The target was the stress-response A/B barrel domain-containing protein from Amycolatopsis jiangsuensis.

Target sequence: MFRHVFLLTVQPSASPAEIERLITELRALPERISEIRRYEVVPDAGFQDGNAALMLIADFDSFGDYETYRDHPEHLGLIAECVKPISAGFSRLQFHLDDERPQLP

Starting nanobody, numbered sequentially along the chain: QVQLQESGGGLVQAGGSLRLSCAASAAIFSKHFMGWYRQAPGKERAAAAAAPPGGSTWAADSVKGRFTISRDNAKNTVYLQMNSLKPEDTAVYYCAAFSLDNPNEDYWGQGTQVTVSS

In silico complex, binder last:
């Protein structure tokens, strides 16, 4: 199991409506991309300045399945339409899950 | 220093075709998600088409089947072929290059006007 973690920072001008639209569109991707095993989008709680606006946790059977997701036309469209207009930066962290270890709930 | 140079805009009748070109430096072209964005009068800039380095392509639903993005690696140039043009396609069209690795390496062209007459 391959886990991809993504944190997005948004521009100061990004509206709450733009962020909500992005979250909604992200949560709809698993319906269109069969390689996605788990897909959680979590908005920041808003307690501290400088936090990322959202976190994405996505699981795939392999790095190859992640690459299929990364380059999928539905994902590319979401990046172009919803992410790039409001993005100020991002971070990624990727690792393998051991199938014999407990997984996050 | 100009990083992206658009060309090919102009006036065209409805139903006509136009091809936009965007020349980029080799360093930009090889690493960047290339895209075409458009801004119609009184509207926000919206994505029209995109192509990552890996050869996949995307087009917005409003232009799907009519607009095609393509890349020419030998010329470090991205194209937007626009067919079956409609008056609502009238906009300033911008070439964009976005880094998937470093957001400080996002670039925009100056824009080229496309006007579709009825």
């Amino acid at each position: 199991m391959f886990r991809h973690v993504f944190l997005l920072t948004v521009q100061p001008s990004a509206s709450p409506a733009e962020i909500e639209r992005l979250i909604t569109e992200l949560r709809a991707l698993p319906e269109r991309i069969s390689e996605i095993r788990r897909y959680e989008v979590v908005p920041d709680a808003g307690f501290q300045d400088g936090n990322a606006a959202l976190m994405l946790i996505a699981d795939f059977d392999s790095f190859g399945d992640y690459e299929t997701y990364r380059d999928h036309p539905e994902h590319l469209g979401l990046i172009a339409e919803c992410v790039k207009p409001i993005s100020a930066g991002f971070s990624r962290l990727q690792f393998h899950l051991d199938d014999e270890r407990p997984q996050l709930p | 220093q100009v990083q992206l140079q658009e060309s090919g805009g102009g006036l065209v009748q409805a139903g006509g075709s136009l091809r936009l070109s965007c020349a980029a430096s080799a360093a930009i072209f090889s690493k960047h998600f290339m895209g075409w964005y458009r801004q119609a009068p009184g509207k926000e800039r919206a994505a029209a088409a995109a192509a990552p380095p890996g050869g996949s392509t995307w087009a917005a639903d409003s232009v799907k089947g009519r607009f095609t993005i393509s890349r020419d690696n030998a010329k470090n140039t991205v194209y937007l072929q626009m067919n079956s043009l409609k008056p609502e396609d009238t906009a300033v069209y911008y070439c964009a290059a976005f880094s998937l690795d470093n957001p400080n390496e996002d670039y925009w062209g100056q824009g080229t006007q496309v006007t579709v007459s009825s």

All structures and binding outcomes given here were predicted by computation, and none was measured.

In step 1, the W58I+F98Q variant was predicted to bind far less tightly than the reference, the best design so far, which here was the starting nanobody. Binder Trp58 in CDR2 had rested on the target's helical Gly77, Ala80 and Glu81, and Phe98 in CDR3 on target Lys84. Without these two aromatic rings the complex could not be modelled reliably. The loss could not be assigned to either replacement alone.

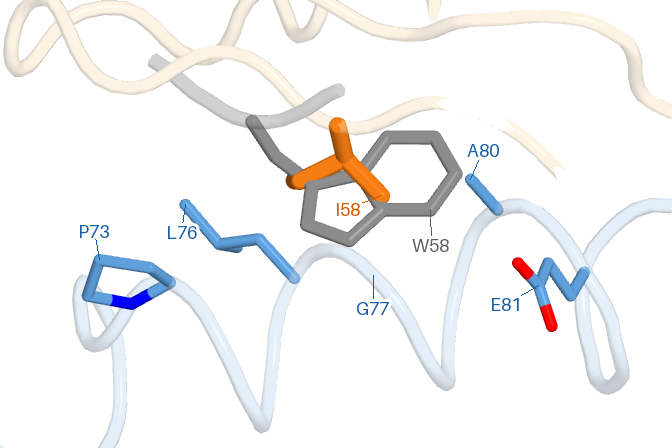
W58I beside target Pro73, Leu76, Gly77, Ala80 and Glu81, with the old side chain gray, the new one orange and target residues blue. Only one of the repeated predictions is pictured each time, with dashes for its possible hydrogen bonds; a bond that most other predictions lack is treated as absent in the text.

In step 2, L100Y appeared to improve predicted binding. Leu100 in CDR3 had contributed only a backbone hydrogen bond to target Arg92. Tyr100 kept that bond, lay against target Arg70 and hydrogen-bonded to target Asp71, while binder Trp58 gained contact with target Pro73. A ring tipped with a hydroxyl probably suited this charged patch better than a purely aliphatic side chain. The variant became the reference.

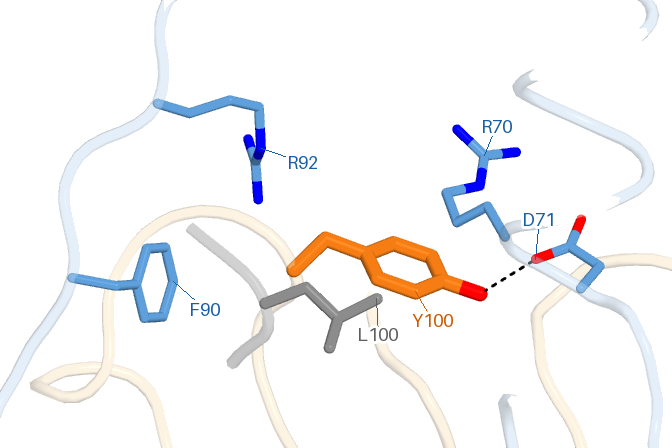
L100Y with target Arg70, Asp71, Phe90 and Arg92.

Step 3 assessed F98L, whose computed binding was weaker than that of the reference. Leucine still packed against target Lys84, and binder Ser99 even gained a backbone hydrogen bond to that residue, so the loss was not evident from the contacts. A flat aromatic face may have supported the long lysine side chain better than a branched one.

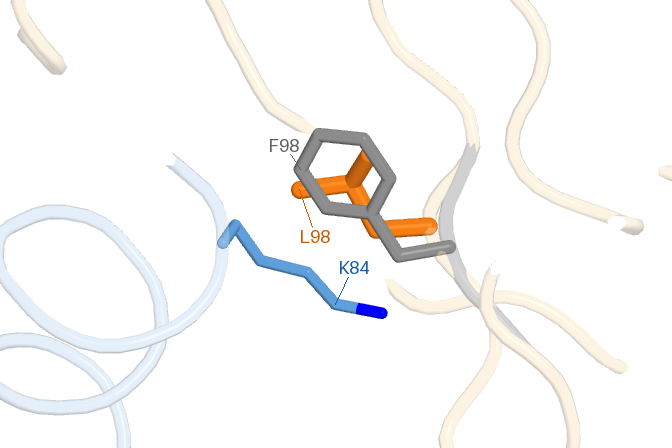
F98L with target Lys84.

Step 4 evaluated D106G and gave a much looser predicted binder than the reference. Asp106 in CDR3 had formed a salt bridge with target Lys84, which glycine scarcely reached. Loss of the charge pair was the likeliest cause, although glycine may also have made the loop more flexible.

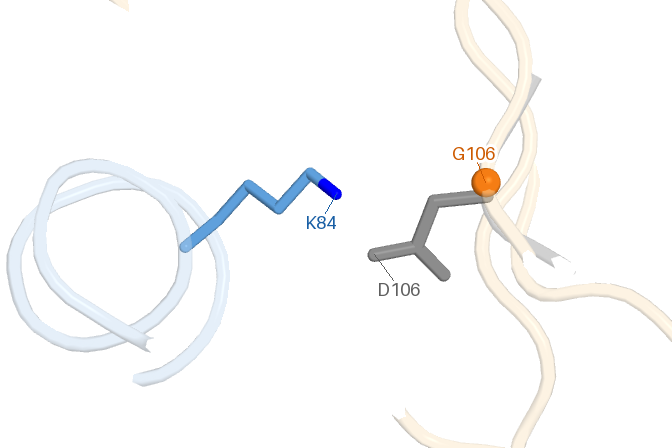
D106G with target Lys84.

For S56M, in step 5, predicted binding was flat. Ser56 in CDR2 had hydrogen-bonded to the backbone of target Asp71, whereas methionine leaned on target Pro73. Binder Trp58 also lost contact with target Leu76 and Ala80. The new nonpolar contact may have offset these losses, and the reference stayed as it was.

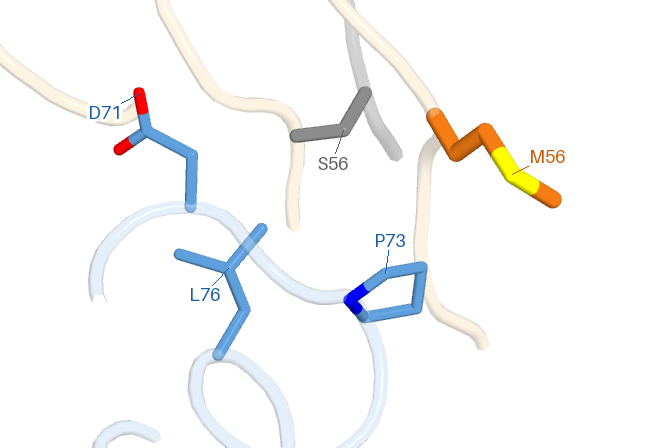
S56M with target Asp71, Pro73 and Leu76.

In step 6, the W58N variant was predicted to bind far less tightly than the reference. Trp58 had spanned target Pro73, Leu76, Gly77, Ala80 and Glu81, and with asparagine no dependable binding mode emerged. Small residues such as glycine and alanine leave room on a helix face for a broad ring, and a short polar amide presumably could not cover that surface.

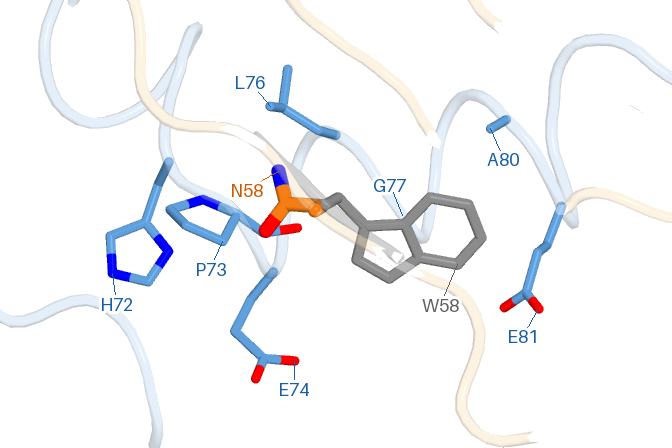
W58N laid onto the earlier design's pose, with target His72, Pro73, Glu74, Leu76, Gly77, Ala80 and Glu81.

In step 7, Y100K appeared to impair predicted binding. Lysine retained the backbone bond to target Arg92 but gave up the packing on Arg70 and the hydrogen bond to Asp71, and placed a positive charge near Arg70. In CDR2, Ala50 gained contact with target Leu76, but Pro52 lost Asp71 and Leu76, and Ser56 lost its hydrogen bond. Charge repulsion and the missing ring probably both contributed.

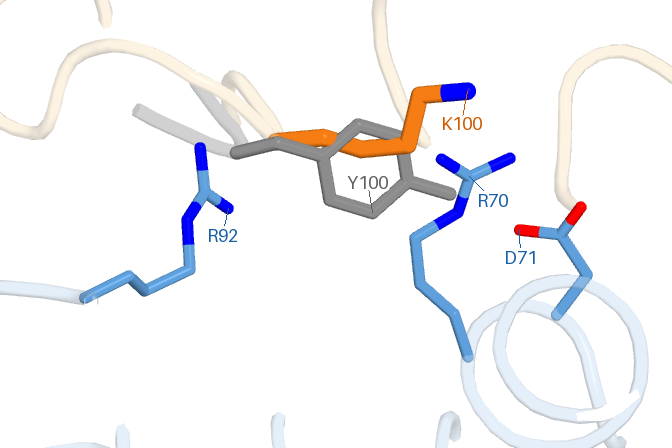
Y100K with target Arg70, Asp71 and Arg92.

Step 8 assessed G54S, whose computed binding was stronger than that of the reference. Gly54 in CDR2 had made no consistent contact with the target. Serine both packed against target Asp71 and hydrogen-bonded to it, joining binder Ser56 and Tyr100 around that residue. A small hydroxyl side chain seemed well matched to the nearby aspartate. This variant, carrying G54S+L100Y, became the reference.

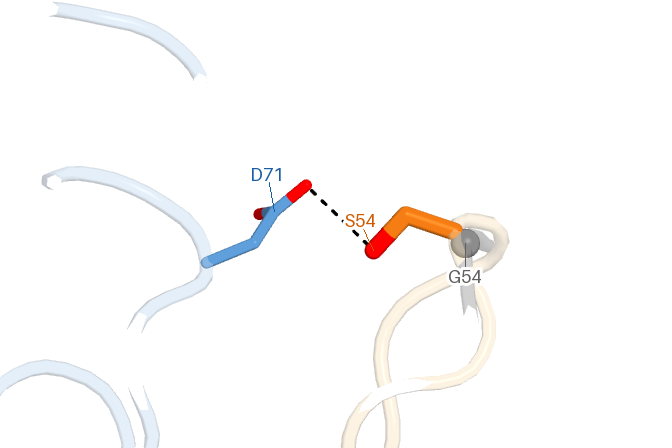
G54S with target Asp71.

Step 9 evaluated N102Q and gave a predicted binder about as tight as the reference. Asn102 in CDR3 had only grazed target Phe90, and the longer glutamine found no lasting partner. The position apparently contributed little with either amide, and the replacement was not kept.

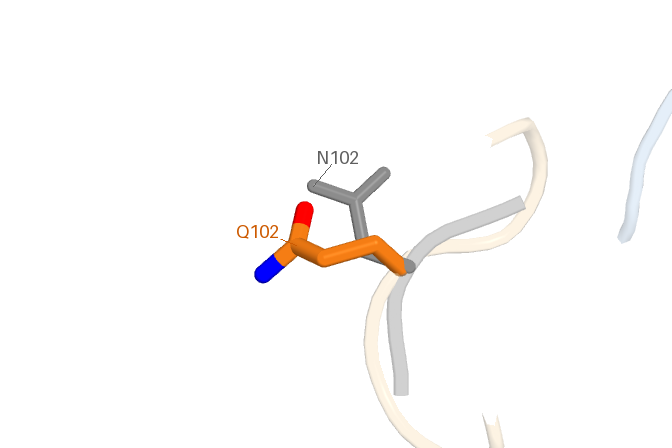
N102Q, with no target residue close enough to be drawn.

For D101N, in step 10, predicted binding was essentially unchanged. The salt bridge from Asp101 in CDR3 to target Arg92 became a hydrogen bond from asparagine. A neutral amide of similar size thus seemed sufficient beside this arginine. The reference retained Asp101.

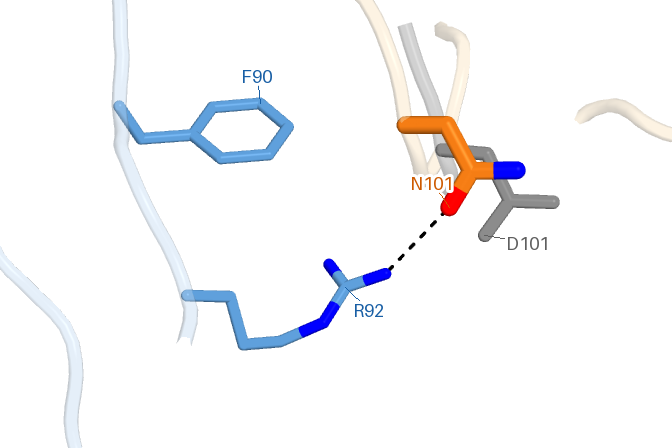
D101N with target Phe90 and Arg92.

In step 11, the S56T variant was predicted to bind about as tightly as the reference. Threonine preserved the hydrogen bond to the backbone of target Asp71 and, with its extra methyl group, also packed against Asp71, Pro73 and Leu76. The added contacts brought no clear benefit, and serine was retained.

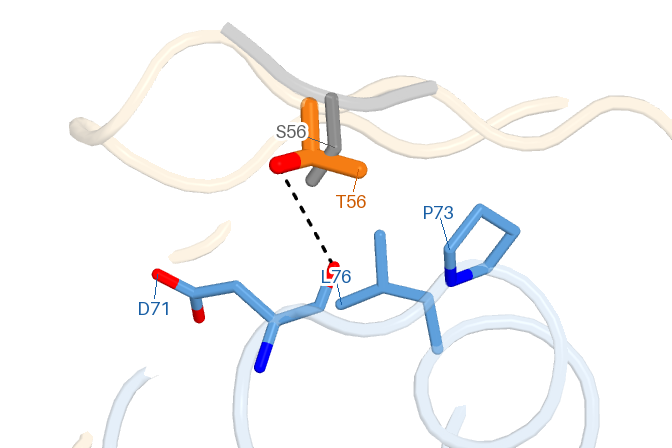
S56T with target Asp71, Pro73 and Leu76.

In step 12, F33I+D101N appeared to improve predicted binding. Phe33 in CDR1 had touched target Leu76 and Ile79, whereas isoleucine touched only Leu76. Asn101 again exchanged the salt bridge with target Arg92 for a hydrogen bond. Because D101N alone had been neutral on the same reference, the gain probably came from F33I or from the combination, though the contacts offered no explanation for it. Both replacements joined G54S+L100Y in the new reference.

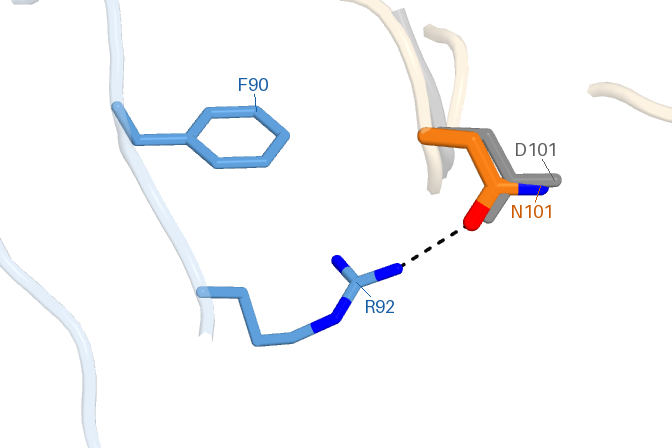
D101N, one of the two replacements, with target Phe90 and Arg92.

Step 13 assessed T57S, whose computed binding was on par with that of the reference. Both threonine and serine at this CDR2 position merely brushed target Pro73 and Leu76, so the lost methyl group had probably done little at the interface. The replacement was not carried forward.

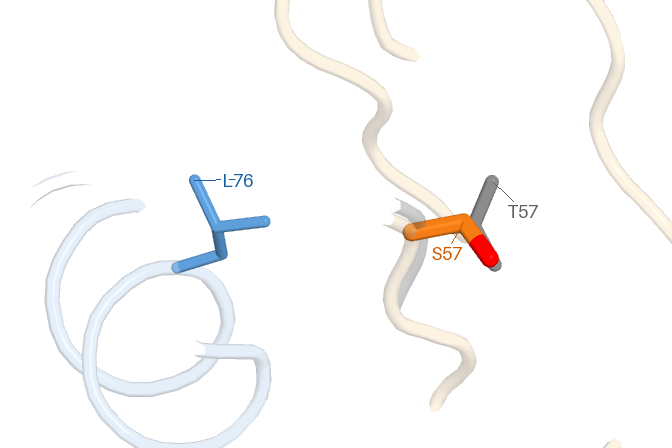
T57S with target Leu76.

Step 14 evaluated F98Y and gave a binder predicted to be about as tight as the reference. Tyrosine lay against target Lys84 as phenylalanine had, with no new hydrogen bond from its hydroxyl, and binder Ser56 gained packing on target Asp71. Together with F98L, this suggested that the aromatic ring was the useful feature at position 98. Phe98 was retained.

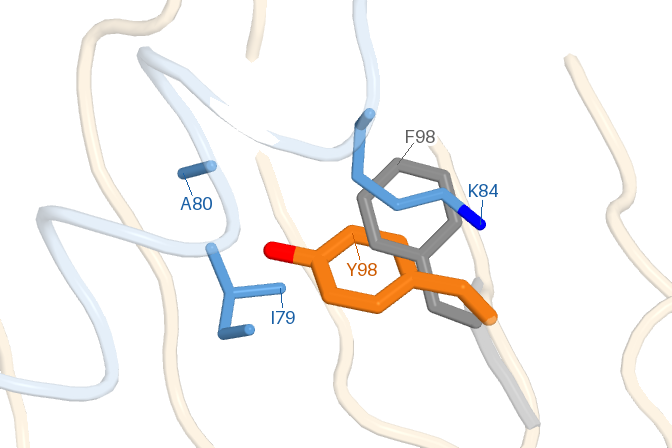
F98Y with target Ile79, Ala80 and Lys84.

For S54R, in step 15, predicted binding was down. Although opposite in charge to target Asp71, arginine made only marginal contact with it, in place of serine's hydrogen bond and packing. Binder Pro52 and Ser56 also lost their contacts with Asp71, while Ala50 and Ser56 gained packing on target Leu76 and Pro73, respectively. The long side chain probably fitted poorly where serine had sat close to the helix.

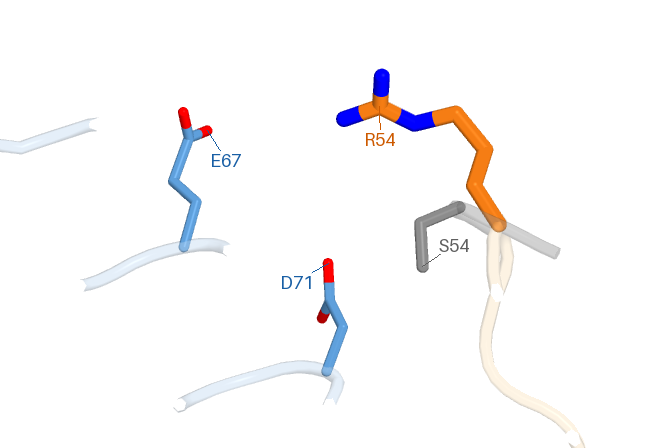
S54R with target Glu67 and Asp71.

In step 16, the S56N variant was predicted to bind about as tightly as the reference. Asparagine maintained the hydrogen bond to the backbone of target Asp71 and added packing on the same residue. Like threonine, this small neutral side chain seemed able to stand in for serine, and the reference did not change.

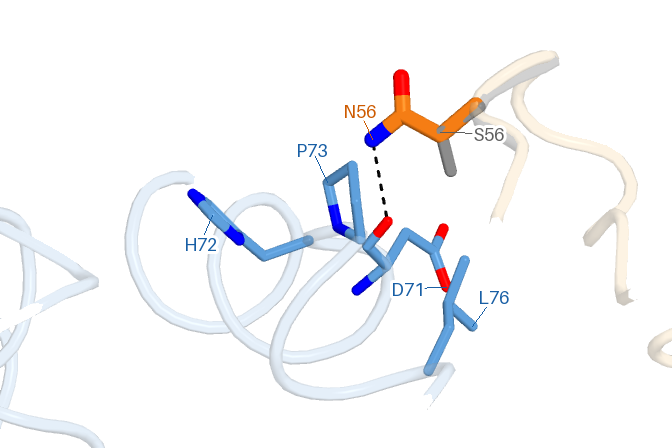
S56N with target Asp71, His72, Pro73 and Leu76.

In step 17, S56E appeared to impair predicted binding. Glutamate rested on target Pro73 without bonding to the Asp71 backbone, and binder Ser54 lost its own hydrogen bond to Asp71. Framework Glu44 also came close to the like-charged target Glu18. Methionine had given up the bond at position 56 without penalty, so the likelier cause was a negative charge near Asp71 and the accompanying disturbance of Ser54.

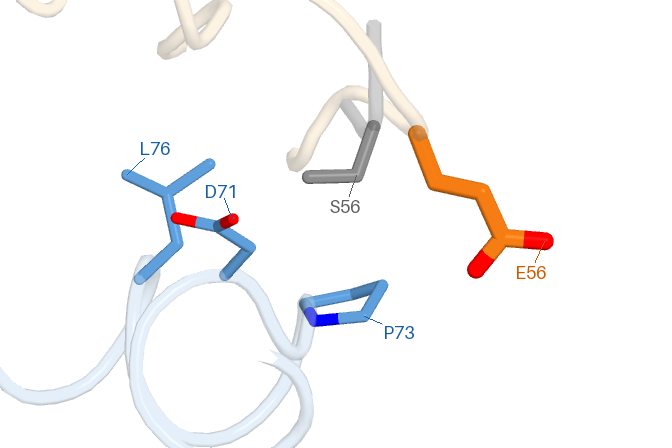
S56E with target Asp71, Pro73 and Leu76.

Step 18 assessed S56Y+D106K, whose computed binding was far weaker than that of the reference. Ser56 had bonded to the backbone of target Asp71 and Asp106 had paired with target Lys84, but the variant could not be placed on the target with confidence. Given the result for D106G, reversing the charge beside Lys84 was a plausible cause. The effect of the bulky Tyr56 was not isolated.

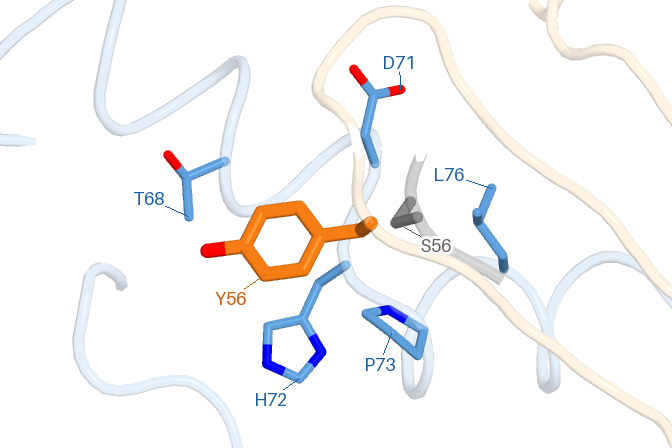
S56Y, one of the two replacements, with target Thr68, Asp71, His72, Pro73 and Leu76.

Step 19 evaluated W58Y and gave a looser predicted binder than the reference. Tyrosine still covered target Leu76, Gly77 and Glu81 and added a hydrogen bond to Glu81, but it lost Pro73 and Ala80. Binder Glu44 again approached target Glu18. The loss was milder than with asparagine, suggesting that a single ring replaced part of the tryptophan surface and that the new bond did not make up the rest.

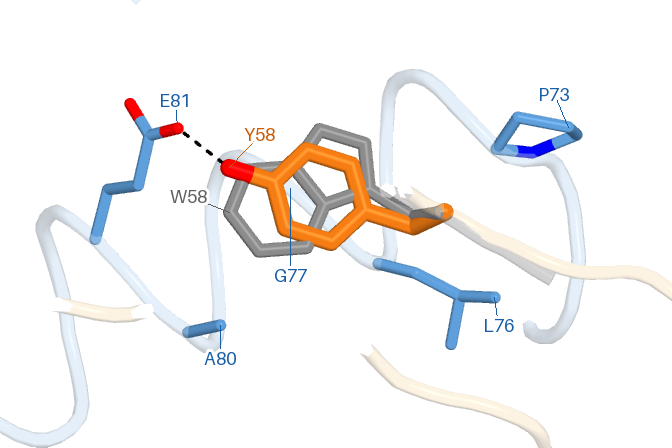
W58Y with target Pro73, Leu76, Gly77, Ala80 and Glu81.

The best design overall was the reference from step 12, carrying F33I+G54S+L100Y+D101N. It had a confidently modelled interface and was predicted to bind far better than the starting nanobody.

Final sequence: QVQLQESGGGLVQAGGSLRLSCAASAAIFSKHIMGWYRQAPGKERAAAAAAPPSGSTWAADSVKGRFTISRDNAKNTVYLQMNSLKPEDTAVYYCAAFSYNNPNEDYWGQGTQVTVSS

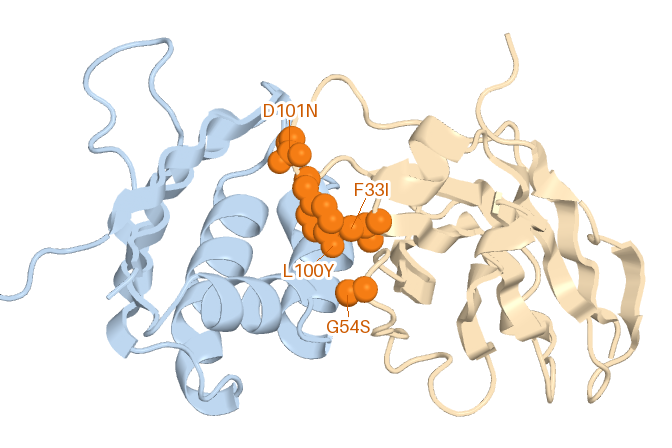
The final complex, with the target pale blue, the binder pale orange and the side chains that differ from the start as orange spheres.

The predictions favored a binder that covered the target's helical surface from Arg70 to Lys84 and reached the strand residues Gly89, Phe90 and Arg92. Two binder positions were especially sensitive. Position 58 called for tryptophan across target Pro73 to Glu81, and position 106 for an acidic partner for target Lys84, supported by an aromatic ring at 98. Around target Asp71, the preference was for neutral hydrogen-bond donors: a small serine at 54, and a tyrosine at 100 that also lay against Arg70.

Isoleucine at 33, beside target Leu76, was favored in combination with Asn101, and either aspartate or asparagine at 101 served target Arg92. Position 56 accepted serine, threonine, asparagine or methionine, while conservative replacements at 57 and 102 mattered little. Binder Tyr37, Ala47, Pro52 and Pro103 also contacted the target but were never varied.

The predictions disfavored smaller side chains at 58, leucine at 98, loss of the negative charge at 106, and arginine at 54, glutamate at 56 or lysine at 100. An additional contact or hydrogen bond did not by itself ensure better predicted binding.